Nanobody design against a DUF1850 domain-containing protein

The starting design was a 121-residue nanobody (VHH) for which modelling found no dependable way of sitting on its target, a DUF1850 domain-containing protein from Pseudomonadota. The structures and outcomes described here all came from prediction, and no affinity was measured.

Target sequence: MLGTLCLVAGALSASEPATHFTLRWQHSIEKIAWEEDYSVAGTWLVLTGARIRGSGAGMDPPEGAWLDHGVWHYRLADPWRERVVLARSPYVRDYDMCIDGACAPLHHWIPVSAGTTTLSACARPDTAG

Starting nanobody: QVQLVESGGGLVQAGGSLRLSCAASGFTFSSYAMHWYRQAPGKEREWVAAISSKGDVPHYADSVKGRFTISRDNAKNTVYLQMNSLKPEDTAVYYCNVKEVYPGGRYISYWGQGTQVTVSS

Structure prediction before any mutation:
Amino acid sequence: MLGTLCLVAGALSASEPATHFTLRWQHSIEKIAWEEDYSVAGTWLVLTGARIRGSGAGMDPPEGAWLDHGVWHYRLADPWRERVVLARSPYVRDYDMCIDGACAPLHHWIPVSAGTTTLSACARPDTAG
Amino acid sequence: QVQLVESGGGLVQAGGSLRLSCAASGFTFSSYAMHWYRQAPGKEREWVAAISSKGDVPHYADSVKGRFTISRDNAKNTVYLQMNSLKPEDTAVYYCNVKEVYPGGRYISYWGQGTQVTVSS
């Protein structure tokens, strides 16, 4: 049962079949777009690539980021994530989740009012058996 | 408060073995992946190994693959690093680590105090 993405916020949960997804968000008042690509592999979310589209005040790319055709890219020395924590607020634009080229705001799965939302790779309980 | 306490370090001759332990408290240990890092004098801290929250999927840095084994016991809230075929370049302070990971390469890390491993030739 590989390739299931789980979202949990408090008592709320949602899941989506996916072997890959892209997380998108904006950073700073200049609205610099950030994107991170993940693979869903067993119990791990693996960062496979990332992009920062733009530059300006408040941009702090991770160590080792490189510029290619006006886009910053980065990889991490430890790309293995069992959990990725998304801080969310009704006062800022929500994250977008893109699966198979289709993008939607994260609140289509978990409302922003549920607060901090954790992404993980999971097996659905009703499919274990 | 998250606490991580490493033990099992010491002086060992090259080719020898040591087993490190890290006792964890102050969080739901079975819900988090655990990591080992090391820091040699004058160098930056480097990642060594990770183990999934259930203990079934380990990952290793290339420099230790085949020699080190990470494991955990969720009933005892303890993570282990079995180090075999030790080399002088493995000399370092070894740290247990747990983290909350956020997008953008950001994270909040909790570290133990470390345990010294010294490998003599």

Residues are numbered sequentially along each chain, without an antibody numbering scheme. Every replacement was in the nanobody, and each variant was built on and compared with the current lead, initially the starting design.

The first variant combined Y102V and P103F in CDR3, and the modelled interface deteriorated. The pair shrank an aromatic side chain and swapped a rigid proline for a bulky ring. Neither design had a reliable pose, so no contact could explain the difference.

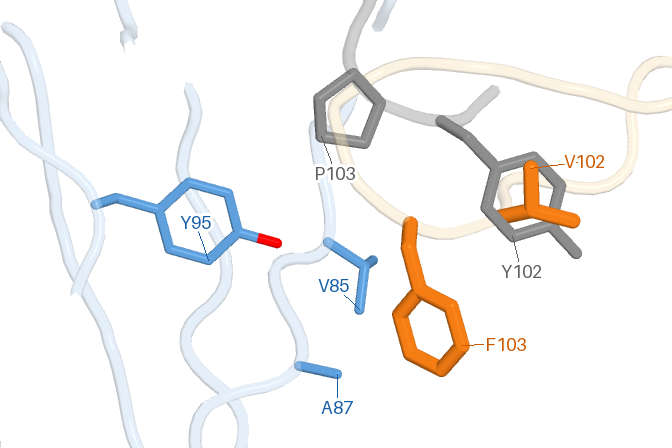
Y102V and P103F near target V85, A87 and Y95, with the old binder laid onto the new pose, old side chains in gray, new ones in orange and target residues in blue. Dashes in these pictures mark polar contacts in a single prediction; the text goes by what most predictions agree on, which may be fewer bonds.

With S31P in CDR1 and S52R in CDR2, the modelled interface also deteriorated. Proline restricts the backbone and arginine adds length and charge, but the placement remained too uncertain to blame either. The starting design stayed.

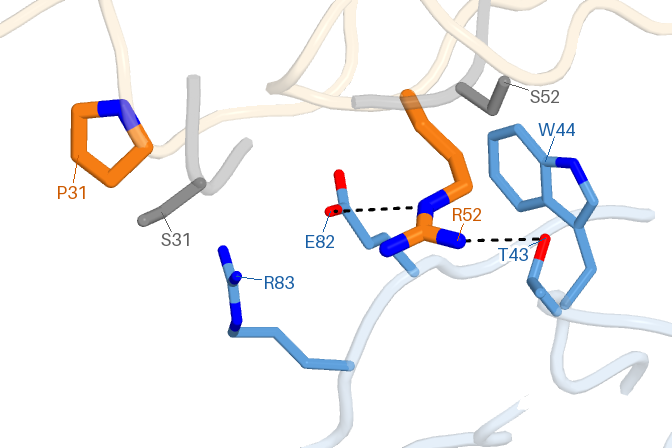
S31P and S52R with target T43, W44, E82 and R83.

Next came K54R and G55E in CDR2, which improved the modelled interface. A credible pose appeared, with both new residues resting against target loop residue T43. R54 also hydrogen-bonded through its backbone to target E82 and through its side chain to the backbone of target A121. Arginine's reach may have helped anchor the loop, although the two replacements could not be separated. This became the current lead.

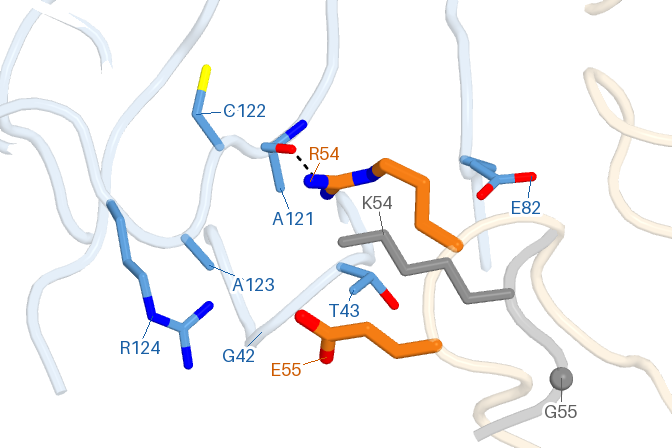
K54R and G55E with target T43, E82 and A121.

Pairing A33S in CDR1 with G104S in CDR3 made the modelled interface deteriorate sharply. A33 had nestled against target W44 and E82, with a backbone hydrogen bond to E82, while the backbone of G104 had bonded to target E36. The variant no longer docked reliably. A hydroxyl at 33 might have suited the tryptophan poorly, or the CDR3 turn might have needed glycine's flexibility.

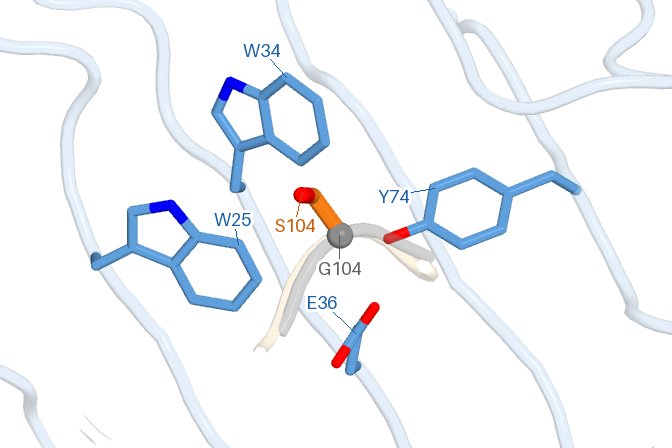
G104S with target W25, W34, E36 and Y74.

H59Y, in CDR2, brought a steep deterioration of the modelled interface. Histidine had lain against target W44 and W80 and hydrogen-bonded to W44, whereas tyrosine left no trustworthy pose. The longer side chain was probably too large for the space beside the tryptophans.

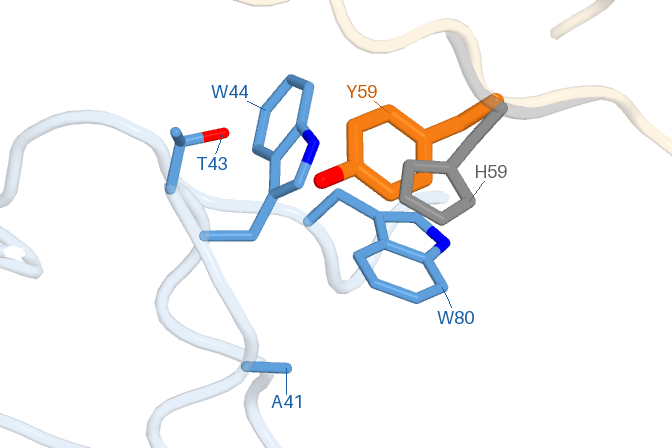
H59Y with target W44 and W80, the variant laid onto the earlier design's pose.

When A33I was tried alone, the modelled interface deteriorated severely. The contacts with target W44 and E82 gave way to an uncertain placement. Isoleucine is nonpolar like alanine, so size was the likelier problem: a branched side chain could have kept the backbone from approaching E82.

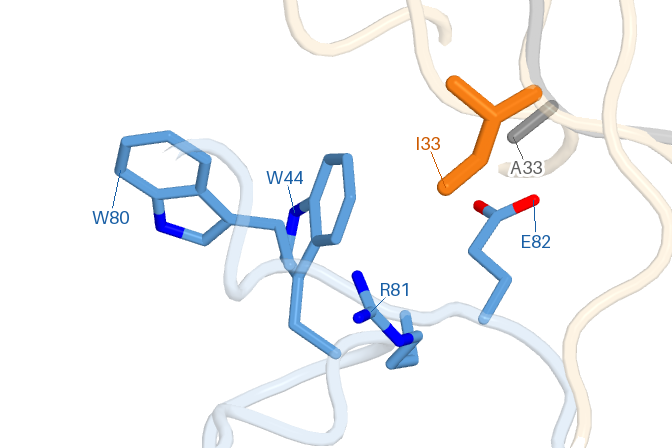
A33I with target W44, W80, R81 and E82.

The replacement R54V caused the modelled interface to deteriorate greatly. Arginine had touched target T43, E82 and A121, but with valine the pose could no longer be established. A short, branched hydrocarbon apparently could not stand in for a long, charged side chain at this polar spot. The K54R/G55E design remained the current lead.

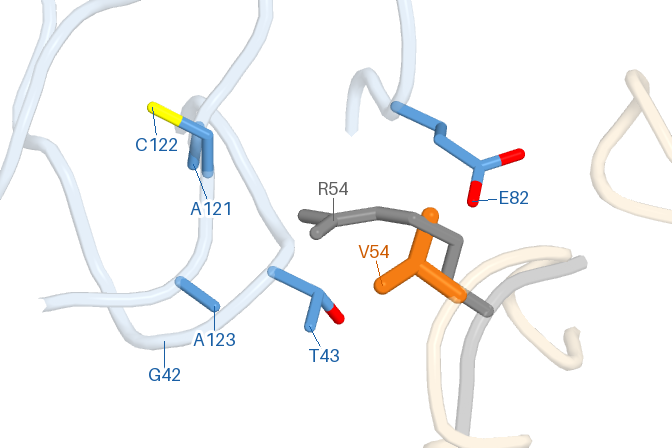
R54V with target T43, E82 and A121.

With S31T in CDR1, the modelled interface improved. Serine and threonine both only grazed target E82 and R83, so the contacts did not explain the gain. T31 was carried forward.

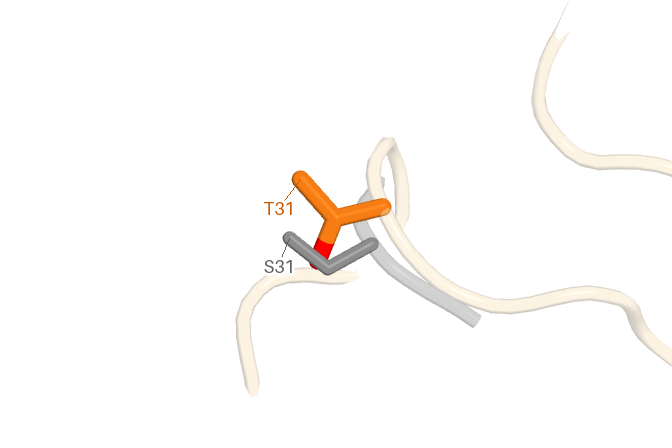
S31T, with no target residue close enough to be drawn.

The CDR3 pair R106F and Y107K made the modelled interface deteriorate. Position 106 had no persistent contact with either side chain. Y107 had leaned on target R81 and hydrogen-bonded to it, while K107 instead formed a salt bridge with target D78. That favorable charge pairing was not enough, and the cost could have come from either replacement. Both were dropped.

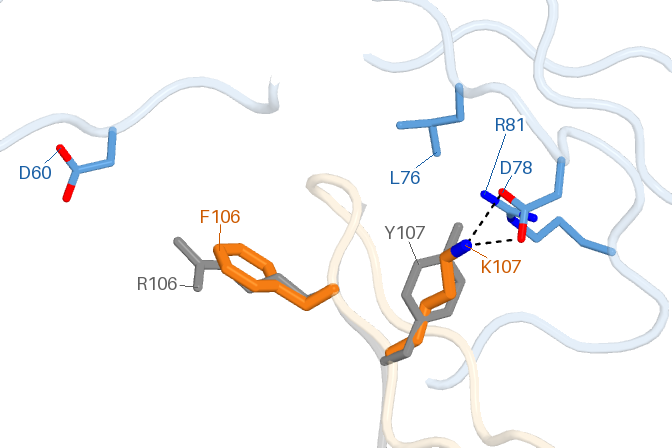
R106F and Y107K with target D60, L76, D78 and R81.

For V101F with P103A, also in CDR3, the modelled interface deteriorated heavily. F101 kept valine's packing on target R81 and its backbone pairing with target V85. Proline, however, had fitted among target strand residues L23, W25, V84 and L86, and alanine retained only W25 while adding a backbone bond to V85. Elsewhere, nanobody E100 gained contact with V85 and G105 with target E36, while Y107 lost R81. An underfilled hydrophobic patch was a plausible cause, though the bulk of F101 might have contributed. Neither was kept.

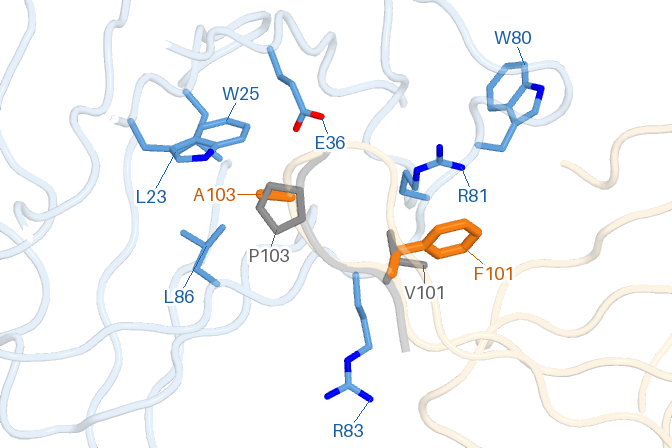
V101F and P103A with target L23, W25, R81 and L86.

Y107S by itself improved the modelled interface substantially. Serine gave up tyrosine's packing and hydrogen bond to target R81 and made no lasting contact of its own, while nanobody framework residue W47 gained a hydrogen bond to target D78. Removing the ring may have let the target loop containing D78 and R81 settle more comfortably, which would also fit the lack of a gain in the variant carrying the long K107. S107 joined the current lead.

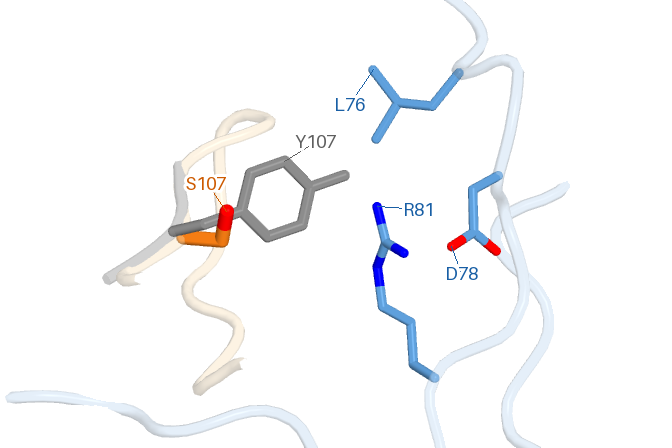
Y107S with target L76, D78 and R81.

After R106L, the modelled interface deteriorated markedly. Neither arginine nor leucine held a steady contact with the target, although the bond from nanobody W47 to target D78 disappeared. Both variants with a hydrophobic residue at 106 had now done worse, suggesting an indirect role for arginine in charge balance or loop shape. R106 stayed.

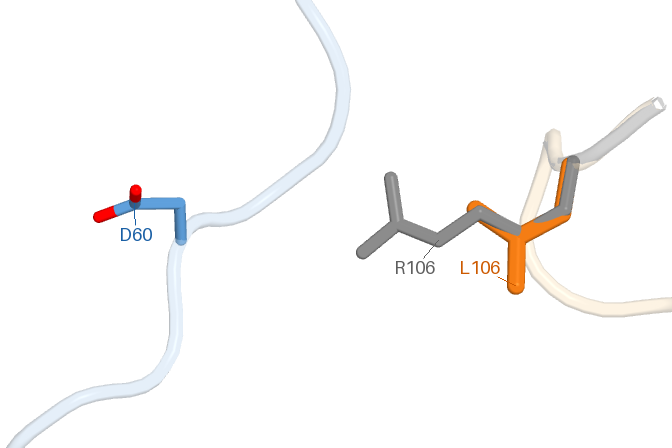
R106L with target D60.

Reversing a CDR2 charge with R54E made the modelled interface deteriorate strongly. The backbone bond to target E82 survived, but the contacts with target T43 and A121 were lost. Nanobody S52 and E55 also let go of T43, and W47 lost its bond to target D78. A carboxylate may have been repelled by E82 and the nanobody's own E55. Together with the valine result, this pointed toward a long, positive side chain, and R54 was retained.

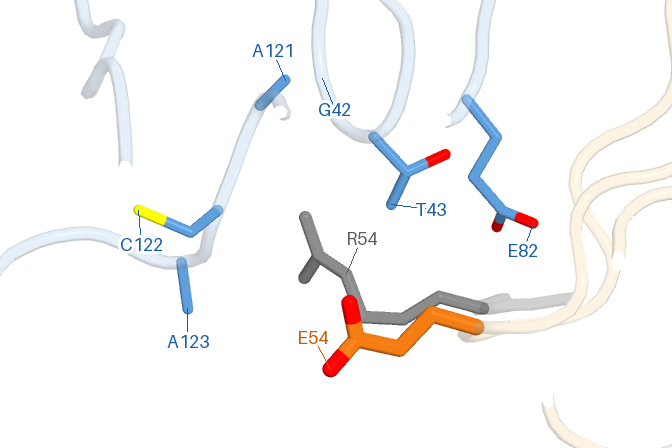
R54E with target T43, E82 and A121.

H59Q left the modelled interface essentially unchanged. Glutamine lay against target W44 and W80 just as histidine did in the current lead, consistent with room for a medium-sized polar residue but not for tyrosine. The bond from nanobody W47 to target D78 vanished here too, so it was unlikely to explain the earlier swings by itself. H59 was kept.

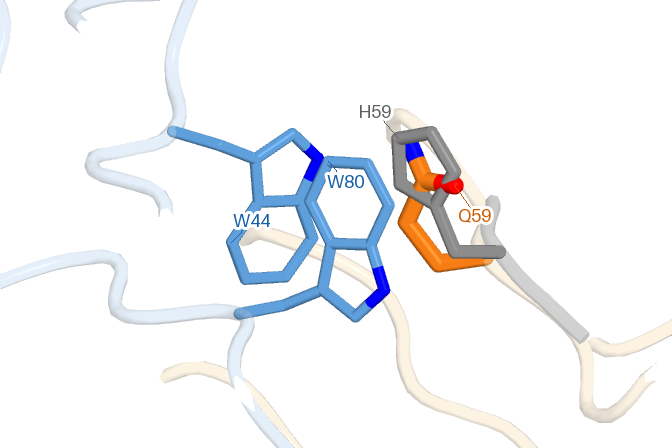
H59Q with target W44 and W80.

Combining A50P and R54K in CDR2 improved the modelled interface. Proline packed against target W44 as alanine had. Lysine, the original residue at 54, kept the positive charge but only brushed target E82, giving up arginine's other contacts. The surrounding loop shifted its grip: nanobody D56 gained hydrogen bonds to target T43 and W44, and P58 gained packing on W44, while S52 and E55 lost T43 and V57 lost its backbone bond to W44. Proline may have favored this arrangement, but its effect was not isolated. Both replacements were carried forward.

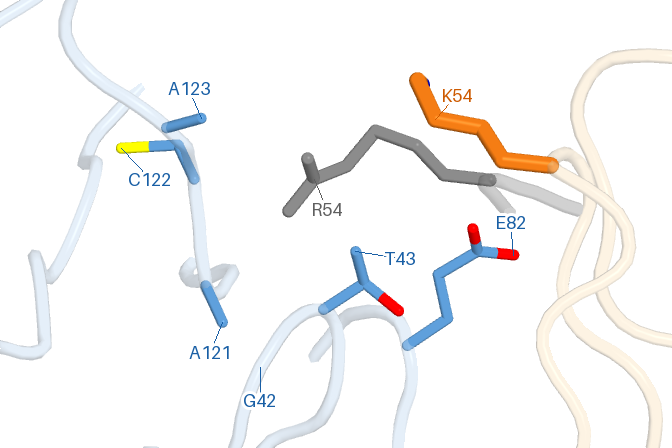
R54K with target T43, E82 and A121.

With Y32K in CDR1 and P58L in CDR2, the modelled interface improved. Tyrosine had rested on target R83, whereas lysine made only glancing contact with target E82. Leucine kept proline's contacts with target W44 and W80 and extended to target A41. Nanobody W47 gained packing on target P79, and S52 and K54 regained T43, while H35 lost its hydrogen bond to target D78 and D56 lost one to W44. Fuller coverage of the tryptophan surface could explain the gain, as could a positive charge near E82. Both were kept.

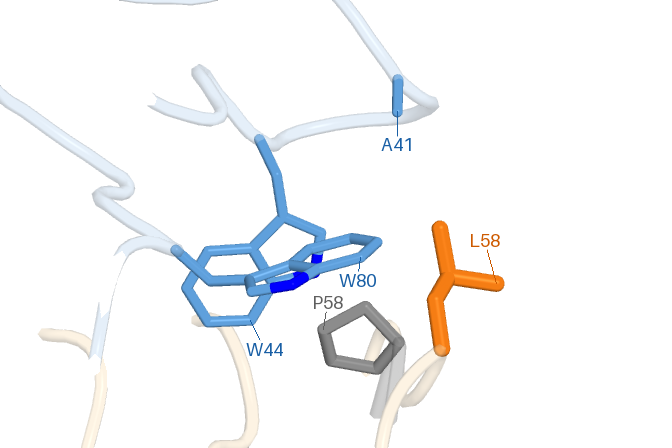
P58L with target A41, W44 and W80.

That variant was the best overall, with a confidently predicted interface that was greatly improved over the start. It carried S31T, Y32K, A50P, G55E, P58L and Y107S, with position 54 back at lysine.

Final nanobody: QVQLVESGGGLVQAGGSLRLSCAASGFTFSTKAMHWYRQAPGKEREWVAPISSKEDVLHYADSVKGRFTISRDNAKNTVYLQMNSLKPEDTAVYYCNVKEVYPGGRSISYWGQGTQVTVSS

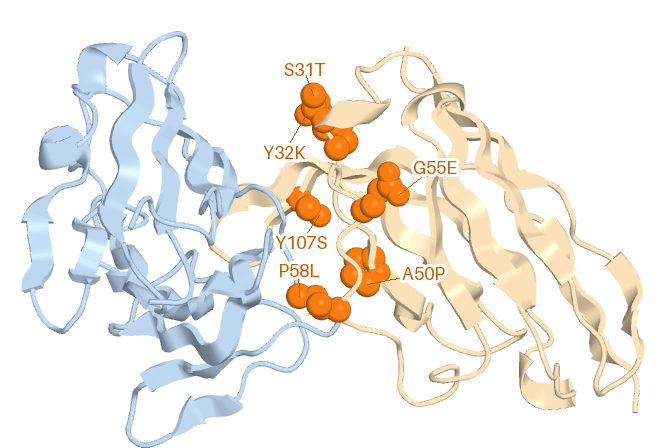
The whole final complex, with the target in pale blue, the nanobody in pale orange and side chains that differ from the start as orange spheres.

For this target, the predictions favored close packing on two hydrophobic surfaces. Target W44 and W80 were covered by a small nanobody residue at 33, nonpolar P50, L58 and W47, and a medium-sized polar residue at 59, either histidine or glutamine. The patch formed by target L23, W25, V84, L86 and Y95 held the compact ring of nanobody P103. Beside it, V101 paired backbones with target V85 and G104 bonded to target E36.

Around those surfaces, the favored design offered polar partners: S52 and D56 for target T43, S53 and the backbone of A33 for target E82, the backbone of T31 for target R83, and Y37 and K99 for target D78. Several of these were never varied, so their importance was inferred from the structure alone.

The predictions also favored arginine or lysine at 54, arginine at 106, threonine at 31 and a small serine at 107, although the last three made little or no side-chain contact. They argued against bulk at 33, tyrosine at 59, valine or glutamate at 54 and a hydrophobic residue at 106. Changes to P103 or G104 also fared poorly, but were only tried alongside other replacements.